# Mutations of a minibinder against an enoyl-CoA hydratase/isomerase family protein

The target was an enoyl-CoA hydratase/isomerase family protein from Neoheterodontei.

Target sequence: MDFVGLSVRLTDEDVAVVTMCNGDNTFTLDYVRTWNQALDFIDTHPKIVGIITTGEGRSFSTGLDVDWLKAQTAQALDEYHEALHKLYKRILAIGITTVAAVNGHAIAEGAFIALVHDFRLMREDRGWVQWPEVHMKLPFTKTMVDIFKLKVPCVISQREALVFGKRLDAKRGVALGIIDRAVPAPSLMSEALVTLQKARGNMKLDRHFFGVMKEDLYTNYIRRESSAAKL

Starting binder sequence: QGFWTRFTKYEQEEIVLLSLAHAGSVDVDDELRDTGELTDSDELIAAFEAKQAELTALVDELMAKIRRGEITADEALAEVKRRM

Predicted starting complex, target first:
């Protein structure tokens, strides 16, 4: 199935391979909508037991499209953030085991897309994971902070990644508990498949109840951010 | 006020320019790979930081010109792209 700058391919093992294929895979409101179309397609296929997400080219995703950002009103950007937070929560709680196969740079929104997967494998030889918002004078939303703390509860890792906005190669990402494994680039996709198989083992997991479990685990840490200003 | 609507015009313009400056560091990775240079992570990160620092200093100069009304945000963005 082909969408604009994103493809979904089903393997013989009933795994959906989501490939971001739009250059550096930058985020706009349209790309959030494309992601939701891919997830809607996956939702209509009850046999899917795993999702592997990866990028085509040098990047997993480098985050917000700067030219698009410049062209938007502040109101349109607030709407984008609402849609983006819903997408993060949708991936986080999807009733399917998910692996981000980080093929290169995963930055800002791209780093959060990777973070909301159940597992993150990263090629050892190229790219970094980074939340660089401090360097852009851009604060994090409460939802973003809640998601990060949920997935990376270590305060040292939170400091390195969010406070100082450090560039983290695969080895450093593993050391900070952000990346599950660093792997050779030729093995990235096969190791992602193995990860899905090992996570499930010999158990048959019901997709609906698996989703209920993820929602229960995550619901208390992530509140819908109010659209009303309190400033 | 939402997340973006609380920023002033100048703050939004600065965020855009600094975001572009950070994006330039990704191109340094491609340049180093095209030359076949070693993949020592500390040296690569130092190169990325140096390019980002250069472009960030340019953004500071351009923001001062924007505040004085000497250039537009579009002109500043074009200048950062030219220096990338």
């Amino acid at each position: 199935m082909d969408f604009v700058g994103l493809s979904v391919r089903l393997t013989d093992e009933d795994v959906a391979v989501v490939t971001m294929c739009n250059g550096d895979n930058t985020f706009t409101l349209d790309y959030v909508r494309t992601w939701n179309q891919a997830l809607d397609f996956i939702d209509t296929h009850p046999k899917i037991v795993g999702i592997i997400t990866t990028g085509e080219g040098r990047s997993f995703s480098t985050g917000l499209d700067v030219d698009w950002l410049k062209a938007q009103t502040a109101q349109a950007l607030d709407e984008y953030h609402e849609a983006l937070h819903k997408l993060y929560k949708r991936i986080l709680a999807i009733g399917i085991t998910t692996v981000a196969a980080v093929n290169g740079h995963a930055i800002a929104e791209g780093a959060f897309i990777a973070l909301v997967h159940d597992f993150r494998l990263m090629r050892e030889d190229r790219g970094w994971v980074q939340w660089p918002e401090v360097h852009m004078k851009l604060p994090f939303t409460k939802t973003m902070v809640d998601i990060f703390k949920l997935k990376v509860p270590c305060v040292i890792s939170q400091r390195e990644a969010l406070v100082f906005g450090k560039r983290l190669d695969a080895k450093r990402g593993v050391a900070l508990g952000i990346i599950d494994r660093a792997v050779p680039a030729p093995s990235l996709m096969s190791e992602a498949l193995v990860t899905l198989q090992k996570a499930r083992g010999n158990m048959k997991l019901d997709r609906h109840f698996f989703g209920v479990m993820k929602e229960d685990l995550y619901t208390n840490y992530i509140r819908r951010e109010s659209s009303a200003a309190k400033l | 006020q939402g997340f973006w609507t609380r920023f002033t015009k100048y703050e939004q313009e600065e965020i855009v320019l600094l975001s572009l400056a950070h994006a330039g560091s990704v191109d340094v990775d491609d340049e180093l790979r095209d030359t076949g240079e070693l993949t020592d992570s500390d040296e690569l990160i130092a190169a990325f930081e140096a390019k980002q620092a250069e472009l960030t200093a340019l953004v500071d100069e351009l923001m001062a010109k924007i505040r004085r009304g000497e250039i537009t945000a579009d002109e500043a963005l074009a200048e950062v792209k030219r220096r990338m």

All structures and binding outcomes described here were computed rather than measured.

## Candidate 1: L77N

In the computational screen, L77N was predicted to leave binding about unchanged from the starting design, which served as the initial baseline. Binder L77, in helix 3, lay against target K70, and asparagine kept that contact. A polar side chain of similar size apparently served as well as leucine beside this lysine. The mutation was not carried forward.

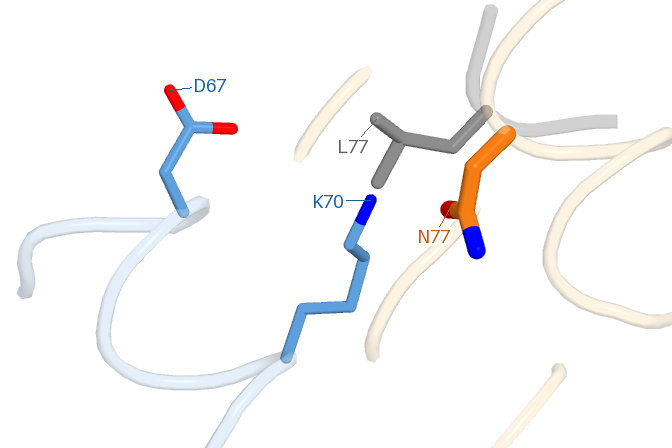
L77N beside target D67 and K70, with the old side chain in gray, the new one in orange and target residues in blue. In every panel, a dashed line is a polar contact in that particular model; a bond that most other predictions lack is treated as absent in the text.

## Candidate 2: H22M

Modelling placed H22M about level with the baseline. Binder H22, in helix 1, touched target I107, Q130, P132 and M136 and formed a hydrogen bond with Q130. Methionine gave up that bond and the I107 contact. Elsewhere, binder S19 lost contact with target M136, and binder R33 lost its hydrogen bond to the target D125 backbone. A flexible nonpolar side chain may have suited the proline and methionine surface well enough to compensate. H22 was retained.

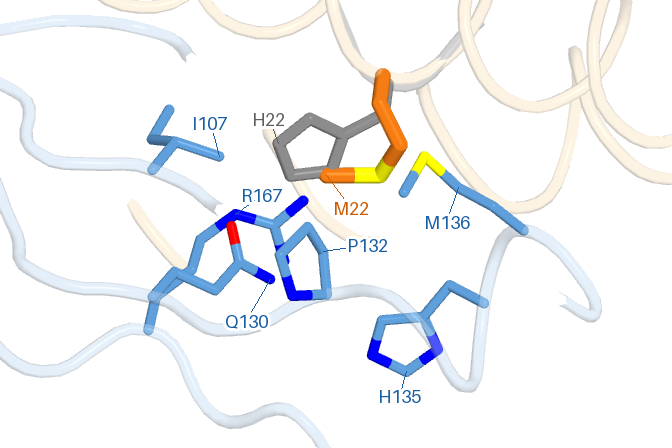
H22M among target I107, Q130, P132, H135, M136 and R167.

## Candidate 3: F7M

With F7M in place, binding was expected to stay near the baseline. Binder F7, in the N-terminal loop, rested on target L138 and P139, whereas methionine reached only P139. Binder T5 gained a backbone hydrogen bond to target D78. The aromatic ring appeared dispensable, but replacing it offered no advantage, and the baseline stood.

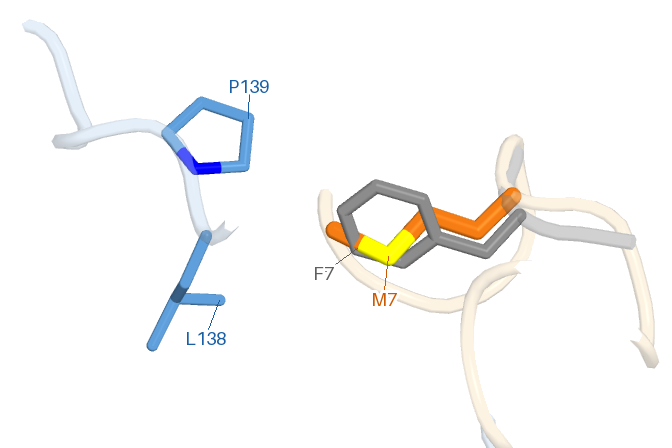
F7M next to target L138 and P139.

## Candidate 4: Q52W and L77W

Were Q52W and L77W adopted together, the target was predicted to be held more tightly. In binder helix 2, Q52 had formed a hydrogen bond with target R167, while W52 lay against target H135 instead. In helix 3, binder L77 had touched only target K70, but W77 extended across target V66, D67 and K70.

Target W128 also gained a hydrogen bond with binder D29 and contacts with binder S41 and L44. Binder S19 and H22 lost their packing against target M136 and Q130, respectively, and binder S25 lost its hydrogen bond to target R167. The broad indole rings plausibly buried more surface, although neither mutation was tested alone and neither could be given the credit. Both entered the baseline.

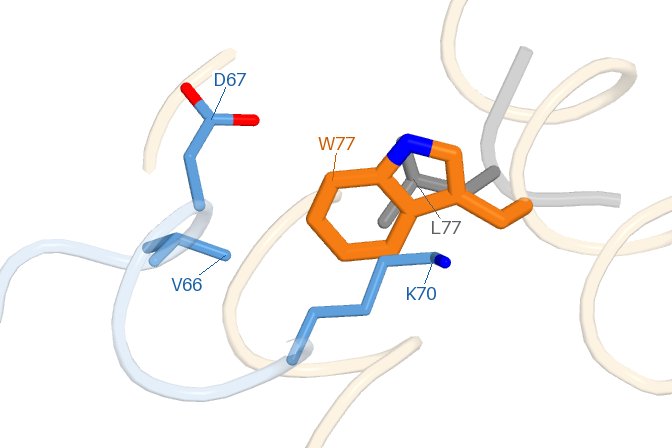
L77W beside target V66, D67 and K70.

## Candidate 5: F48A

F48A gave a better predicted binder than the baseline. Binder F48, in helix 2, had been resting against target R167, and alanine, despite its size, touched both target W128 and R167. Binder S25 recovered its hydrogen bond to target R167, and binder D29 moved its hydrogen bond from target W128 to H105, against which it also packed. Binder S41 and L44 lost contact with target W128.

One interpretation was that the phenyl ring had crowded these bulky target side chains, and that a methyl group, on a residue well suited to helices, let them settle. F48A was carried forward with Q52W and L77W.

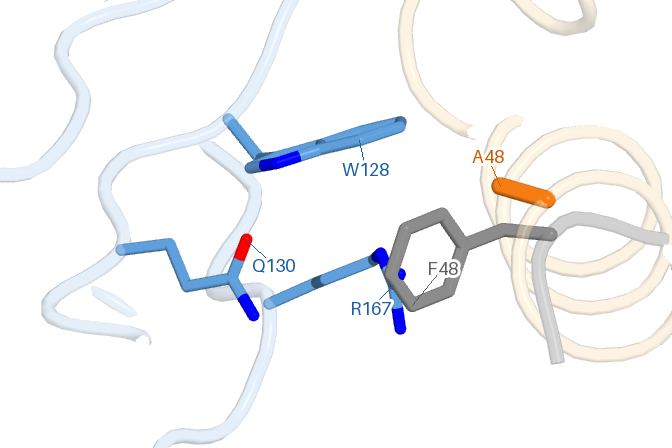
F48A near target W128, Q130 and R167.

## Candidate 6: D29Y

In the screen, D29Y was predicted to strengthen binding. Binder D29, in helix 1, had contacted target H105 and W128, with a hydrogen bond to H105. Tyrosine lay against target H105, G127 and W128 and bonded to the G127 backbone instead. Binder V26 exchanged a contact with target I107 for one with W128, and binder R33 gained a salt bridge to target D125 while approaching the like-charged target R123. The salt bridge from binder D27 to target R58 was lost, as was the packing of binder S41 against target D169.

Tyrosine probably suited this site because it offered a ring to the neighboring aromatic side chains while still being able to form a hydrogen bond. D29Y joined F48A, Q52W and L77W in the baseline.

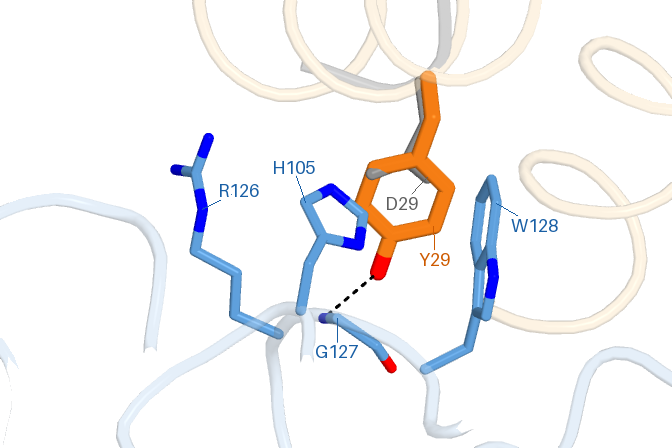
D29Y with target H105, R126, G127 and W128.

## Candidate 7: Q12I

The computed ranking put Q12I roughly level with the baseline. Binder Q12, in helix 1, only grazed target Q72, T73, A74 and L77, and isoleucine merely brushed A74. The position seemed too peripheral for a branched hydrophobic side chain to bury much surface. Q12 was kept.

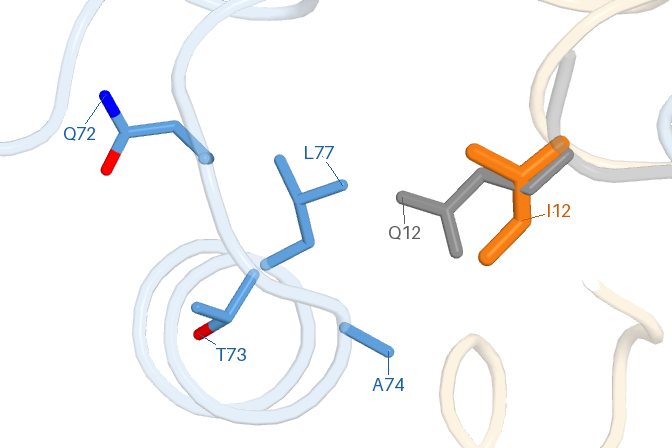
Q12I near target Q72, T73, A74 and L77.

## Candidate 8: I15R

Once I15R was introduced, binding was expected to remain about the same. Binder I15, in helix 1, contacted target L138. Arginine preserved this contact, lay along target K137 and formed a hydrogen bond with its backbone. However, binder W4 lost packing against target D78 and H81, and binder T5 against target Q75. Gains and losses may have cancelled, and the mutation was set aside.

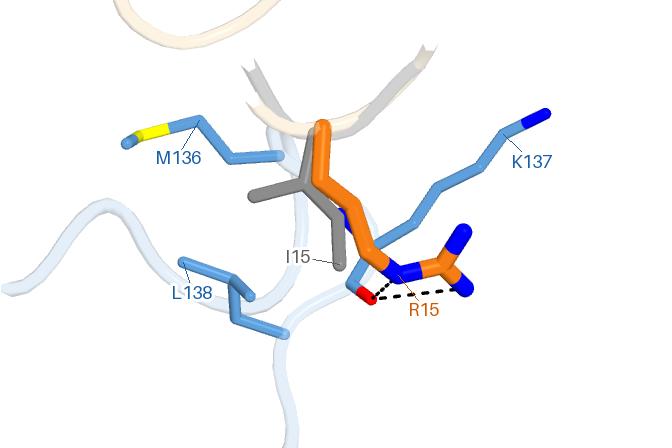
I15R alongside target M136, K137 and L138.

## Candidate 9: W4F

If W4F were adopted, the target was predicted to be held about as tightly as before. Binder W4, in the N-terminal loop, sat among target L69, A74, L77, D78, H81 and L138, with a backbone hydrogen bond to D78. Phenylalanine kept all of these except L69, while binder F3 lost contact with target L138. The smaller ring apparently filled enough of this largely nonpolar site. W4 remained in the baseline.

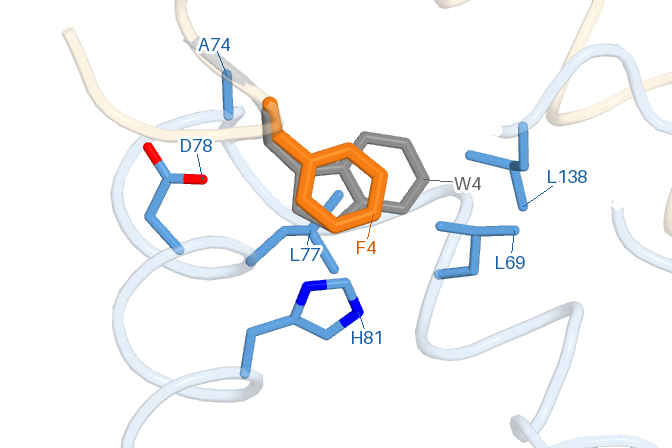
W4F among target L69, A74, L77, D78, H81 and L138.

## Candidate 10: Q12H

Q12H brought no appreciable change in predicted binding. Where binder Q12 had skimmed the target surface, histidine made a definite contact with target A74. Binder K81 gained a salt bridge to target D67, and binder W4 lost packing against target D78. As with isoleucine, the result suggested that position 12 had little influence, and the baseline was unchanged.

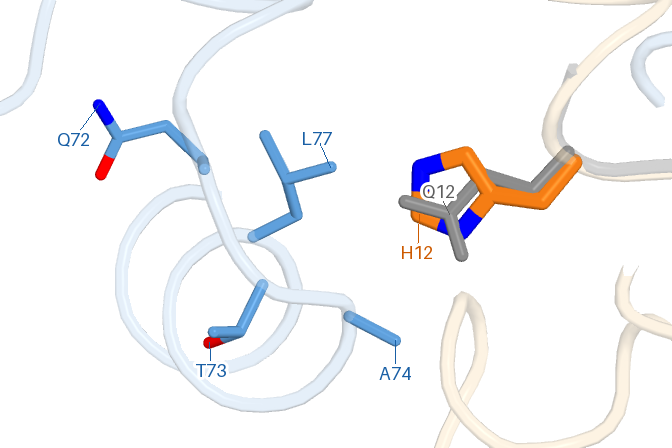
Q12H near target Q72, T73, A74 and L77.

## Candidate 11: F7S

The screen predicted that F7S would leave binding essentially unchanged. Serine gave up the contacts of binder F7 with target L138 and P139 and formed no lasting replacement. In the same loop, binder F3 lost packing against target H81 and T141, and binder W4 against target D78.

New interactions may have compensated: a backbone hydrogen bond from binder G2 to target D78, contact between binder I15 and target K137, and a salt bridge from binder D34 to target R58. Like F7M, this mutation implied that the ring was not essential. It was not kept.

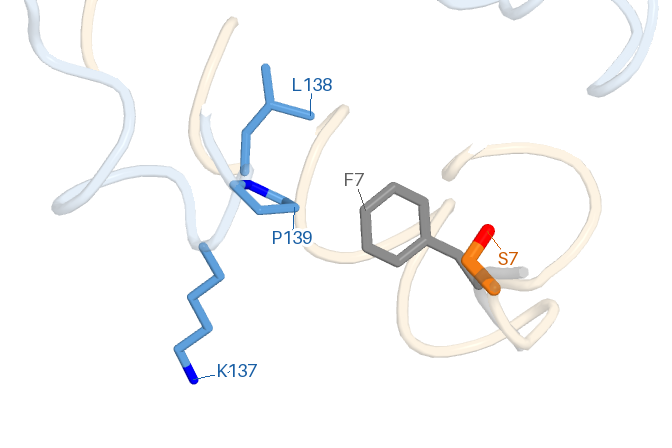
F7S beside target K137, L138 and P139.

## Candidate 12: F3S

Modelling ranked F3S about even with the baseline. The ring of binder F3, in the N-terminal loop, had touched target H81, L138, P139 and T141. Serine retained only the backbone hydrogen bond to target D78, and binder W4 no longer packed against that aspartate. The contacts did not explain why so much packing could be lost without a predicted cost. F3 was retained.

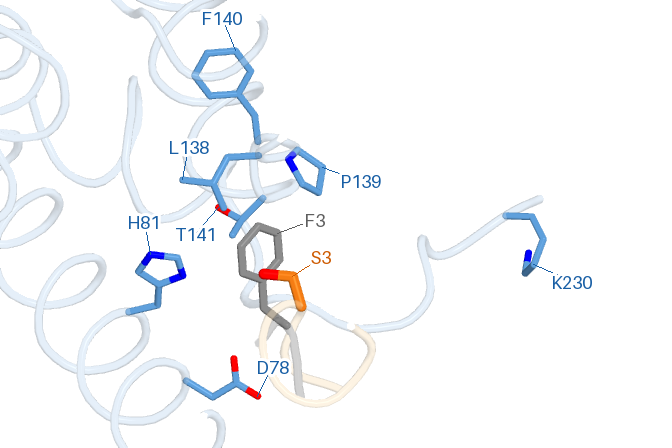
F3S with target D78, H81, L138, P139, F140 and T141.

## Candidate 13: F3V

With F3V, binding was expected to stay level with the baseline. Valine kept the backbone hydrogen bond to target D78 but, of the ring's former partners, reached only target P139. Binder W4 lost packing against target D78 and H81. A backbone bond needs no particular side chain, which may partly account for the tolerance of both serine and valine. The baseline stood.

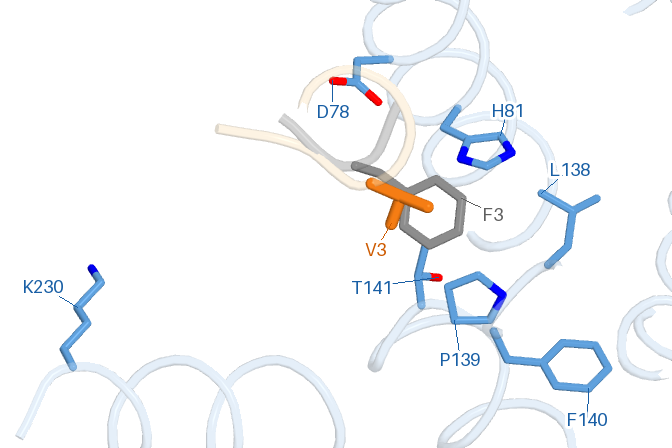
F3V with target D78, H81, L138, P139, F140 and T141.

## Candidate 14: D27E

Were D27E adopted, the binder was predicted to hold the target about equally well. Binder D27, in helix 1, made only marginal contact with target R58, and glutamate, longer by one methylene group, formed a salt bridge with it. Surface ion pairs often gain little over hydration of the separate charges, which could explain the result. The mutation was not carried forward.

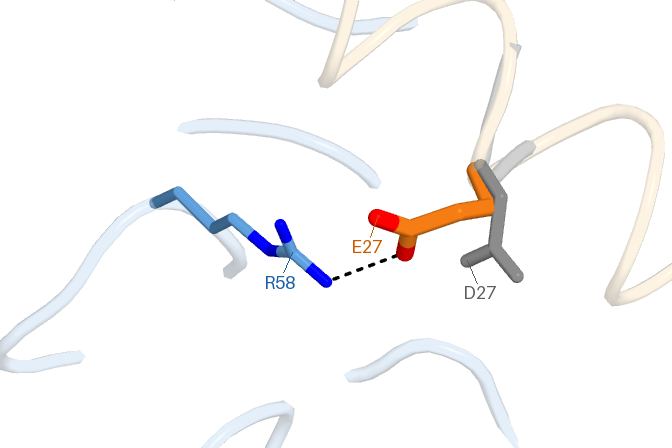
D27E beside target R58.

## Candidate 15: W4F and R33Y

W4F with R33Y produced no clear change in predicted binding. Binder F4 again kept the tryptophan's contacts except target L69, and binder F3 again parted from target L138. In helix 1, binder R33 had formed a salt bridge with target D125 and a hydrogen bond to its backbone, but lay near the positive charges of target R123 and R126. Tyrosine formed a hydrogen bond with target D125 and still rested on R126, while binder S41 regained packing against target D169. Relief of repulsion may have balanced the lost salt bridge. Neither mutation was kept.

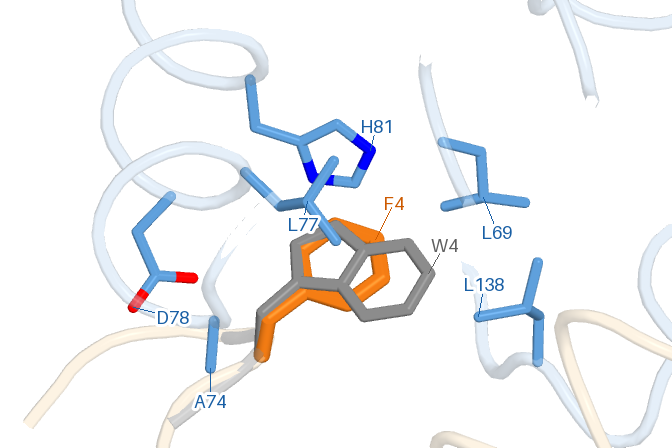
W4F among target L69, A74, L77, D78, H81 and L138.

## Candidate 16: F3V and E14R

In the screen, F3V with E14R was predicted to leave binding about the same. Binder V3 again kept only the target P139 contact and the backbone bond to target D78. In helix 1, binder E14 had formed a salt bridge with target K137; arginine lost it but stayed against the lysine. Binder Q12 gained a hydrogen bond to the target Q72 backbone, and binder I15 shifted from target L138 to M136. Because F3V alone had also been neutral, the salt bridge appeared to contribute little. The baseline was retained.

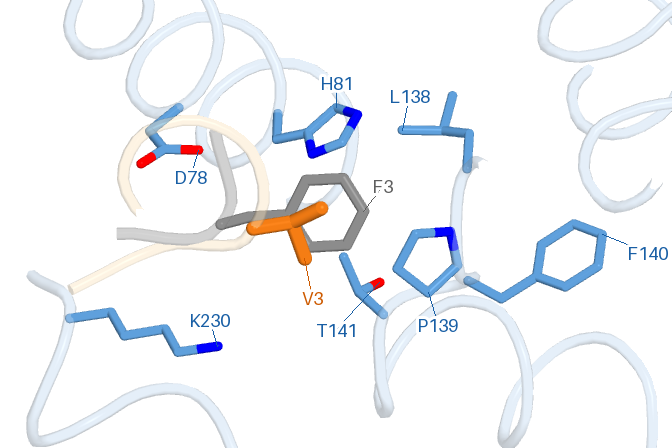
F3V near target D78, H81, L138, P139, F140 and T141.

## Candidate 17: F3H

The computed ranking placed F3H alongside the baseline. Histidine preserved the backbone bond of binder F3 to target D78 and its contacts with target H81, P139 and T141. It traded target L138 for F140 and added a hydrogen bond to the P139 backbone, while binder W4 lost packing against target D78. Histidine thus ranked like serine and valine despite its richer contacts, suggesting that side-chain identity mattered little here. F3 was kept.

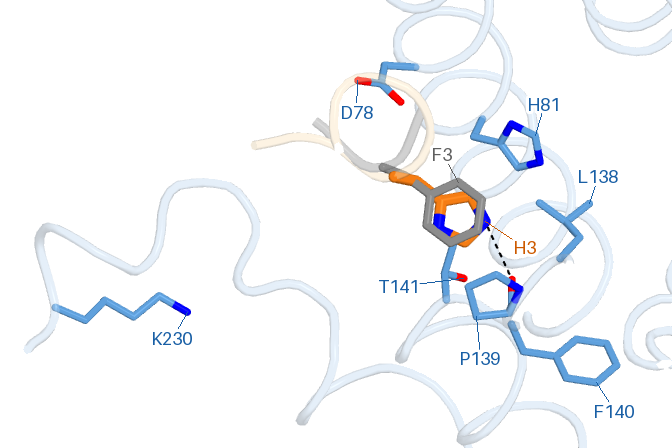
F3H with target D78, H81, L138, P139, F140 and T141.

## The design carrying D29Y, F48A, Q52W and L77W

The best design overall was candidate 6. Its predicted binding ranked far above that of the starting design, and its interface was modelled with confidence.

Final sequence: QGFWTRFTKYEQEEIVLLSLAHAGSVDVYDELRDTGELTDSDELIAAAEAKWAELTALVDELMAKIRRGEITADEAWAEVKRRM

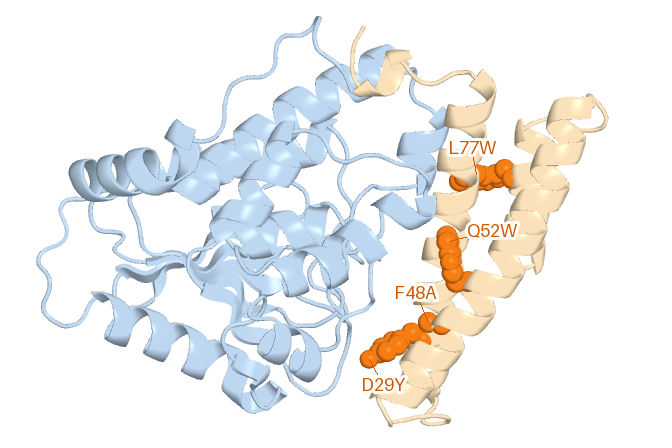
The whole final complex, with the target in pale blue, the binder in pale orange and the side chains changed by D29Y, F48A, Q52W and L77W as orange spheres.

## What the predictions favored against this target

The predictions favored aromatic side chains where there appeared to be room, and a small one where there did not. Around target H105, G127 and W128, tyrosine was preferred to aspartate at binder position 29. Beside target W128 and R167, alanine was preferred at binder position 48, which argued for avoiding a bulky ring there. Tryptophans at binder positions 52 and 77 were favored as a pair, the first against target H135 and the second across target V66, D67 and K70.

Binder helix 1 carried much of the remaining interface. Its nonpolar V16, L18 and L20 met target V66, L69, K70, M136 and K137, and binder D30 and D34 paired with the basic patch of target R58 and R126, although none of these positions was varied. Binder position 22 accepted histidine or methionine against target P132 and M136. In the N-terminal loop, either tryptophan or phenylalanine at binder position 4 filled the site near target L77, H81 and L138, alongside backbone hydrogen bonds to target D78.

The mutations tried at binder positions 3, 7, 12, 14, 15, 27 and 33 made little predicted difference. The predictions therefore gave no reason to pursue an extra salt bridge or hydrogen bond for its own sake, and instead favored matching side-chain size to the target surface at binder positions 29, 48, 52 and 77.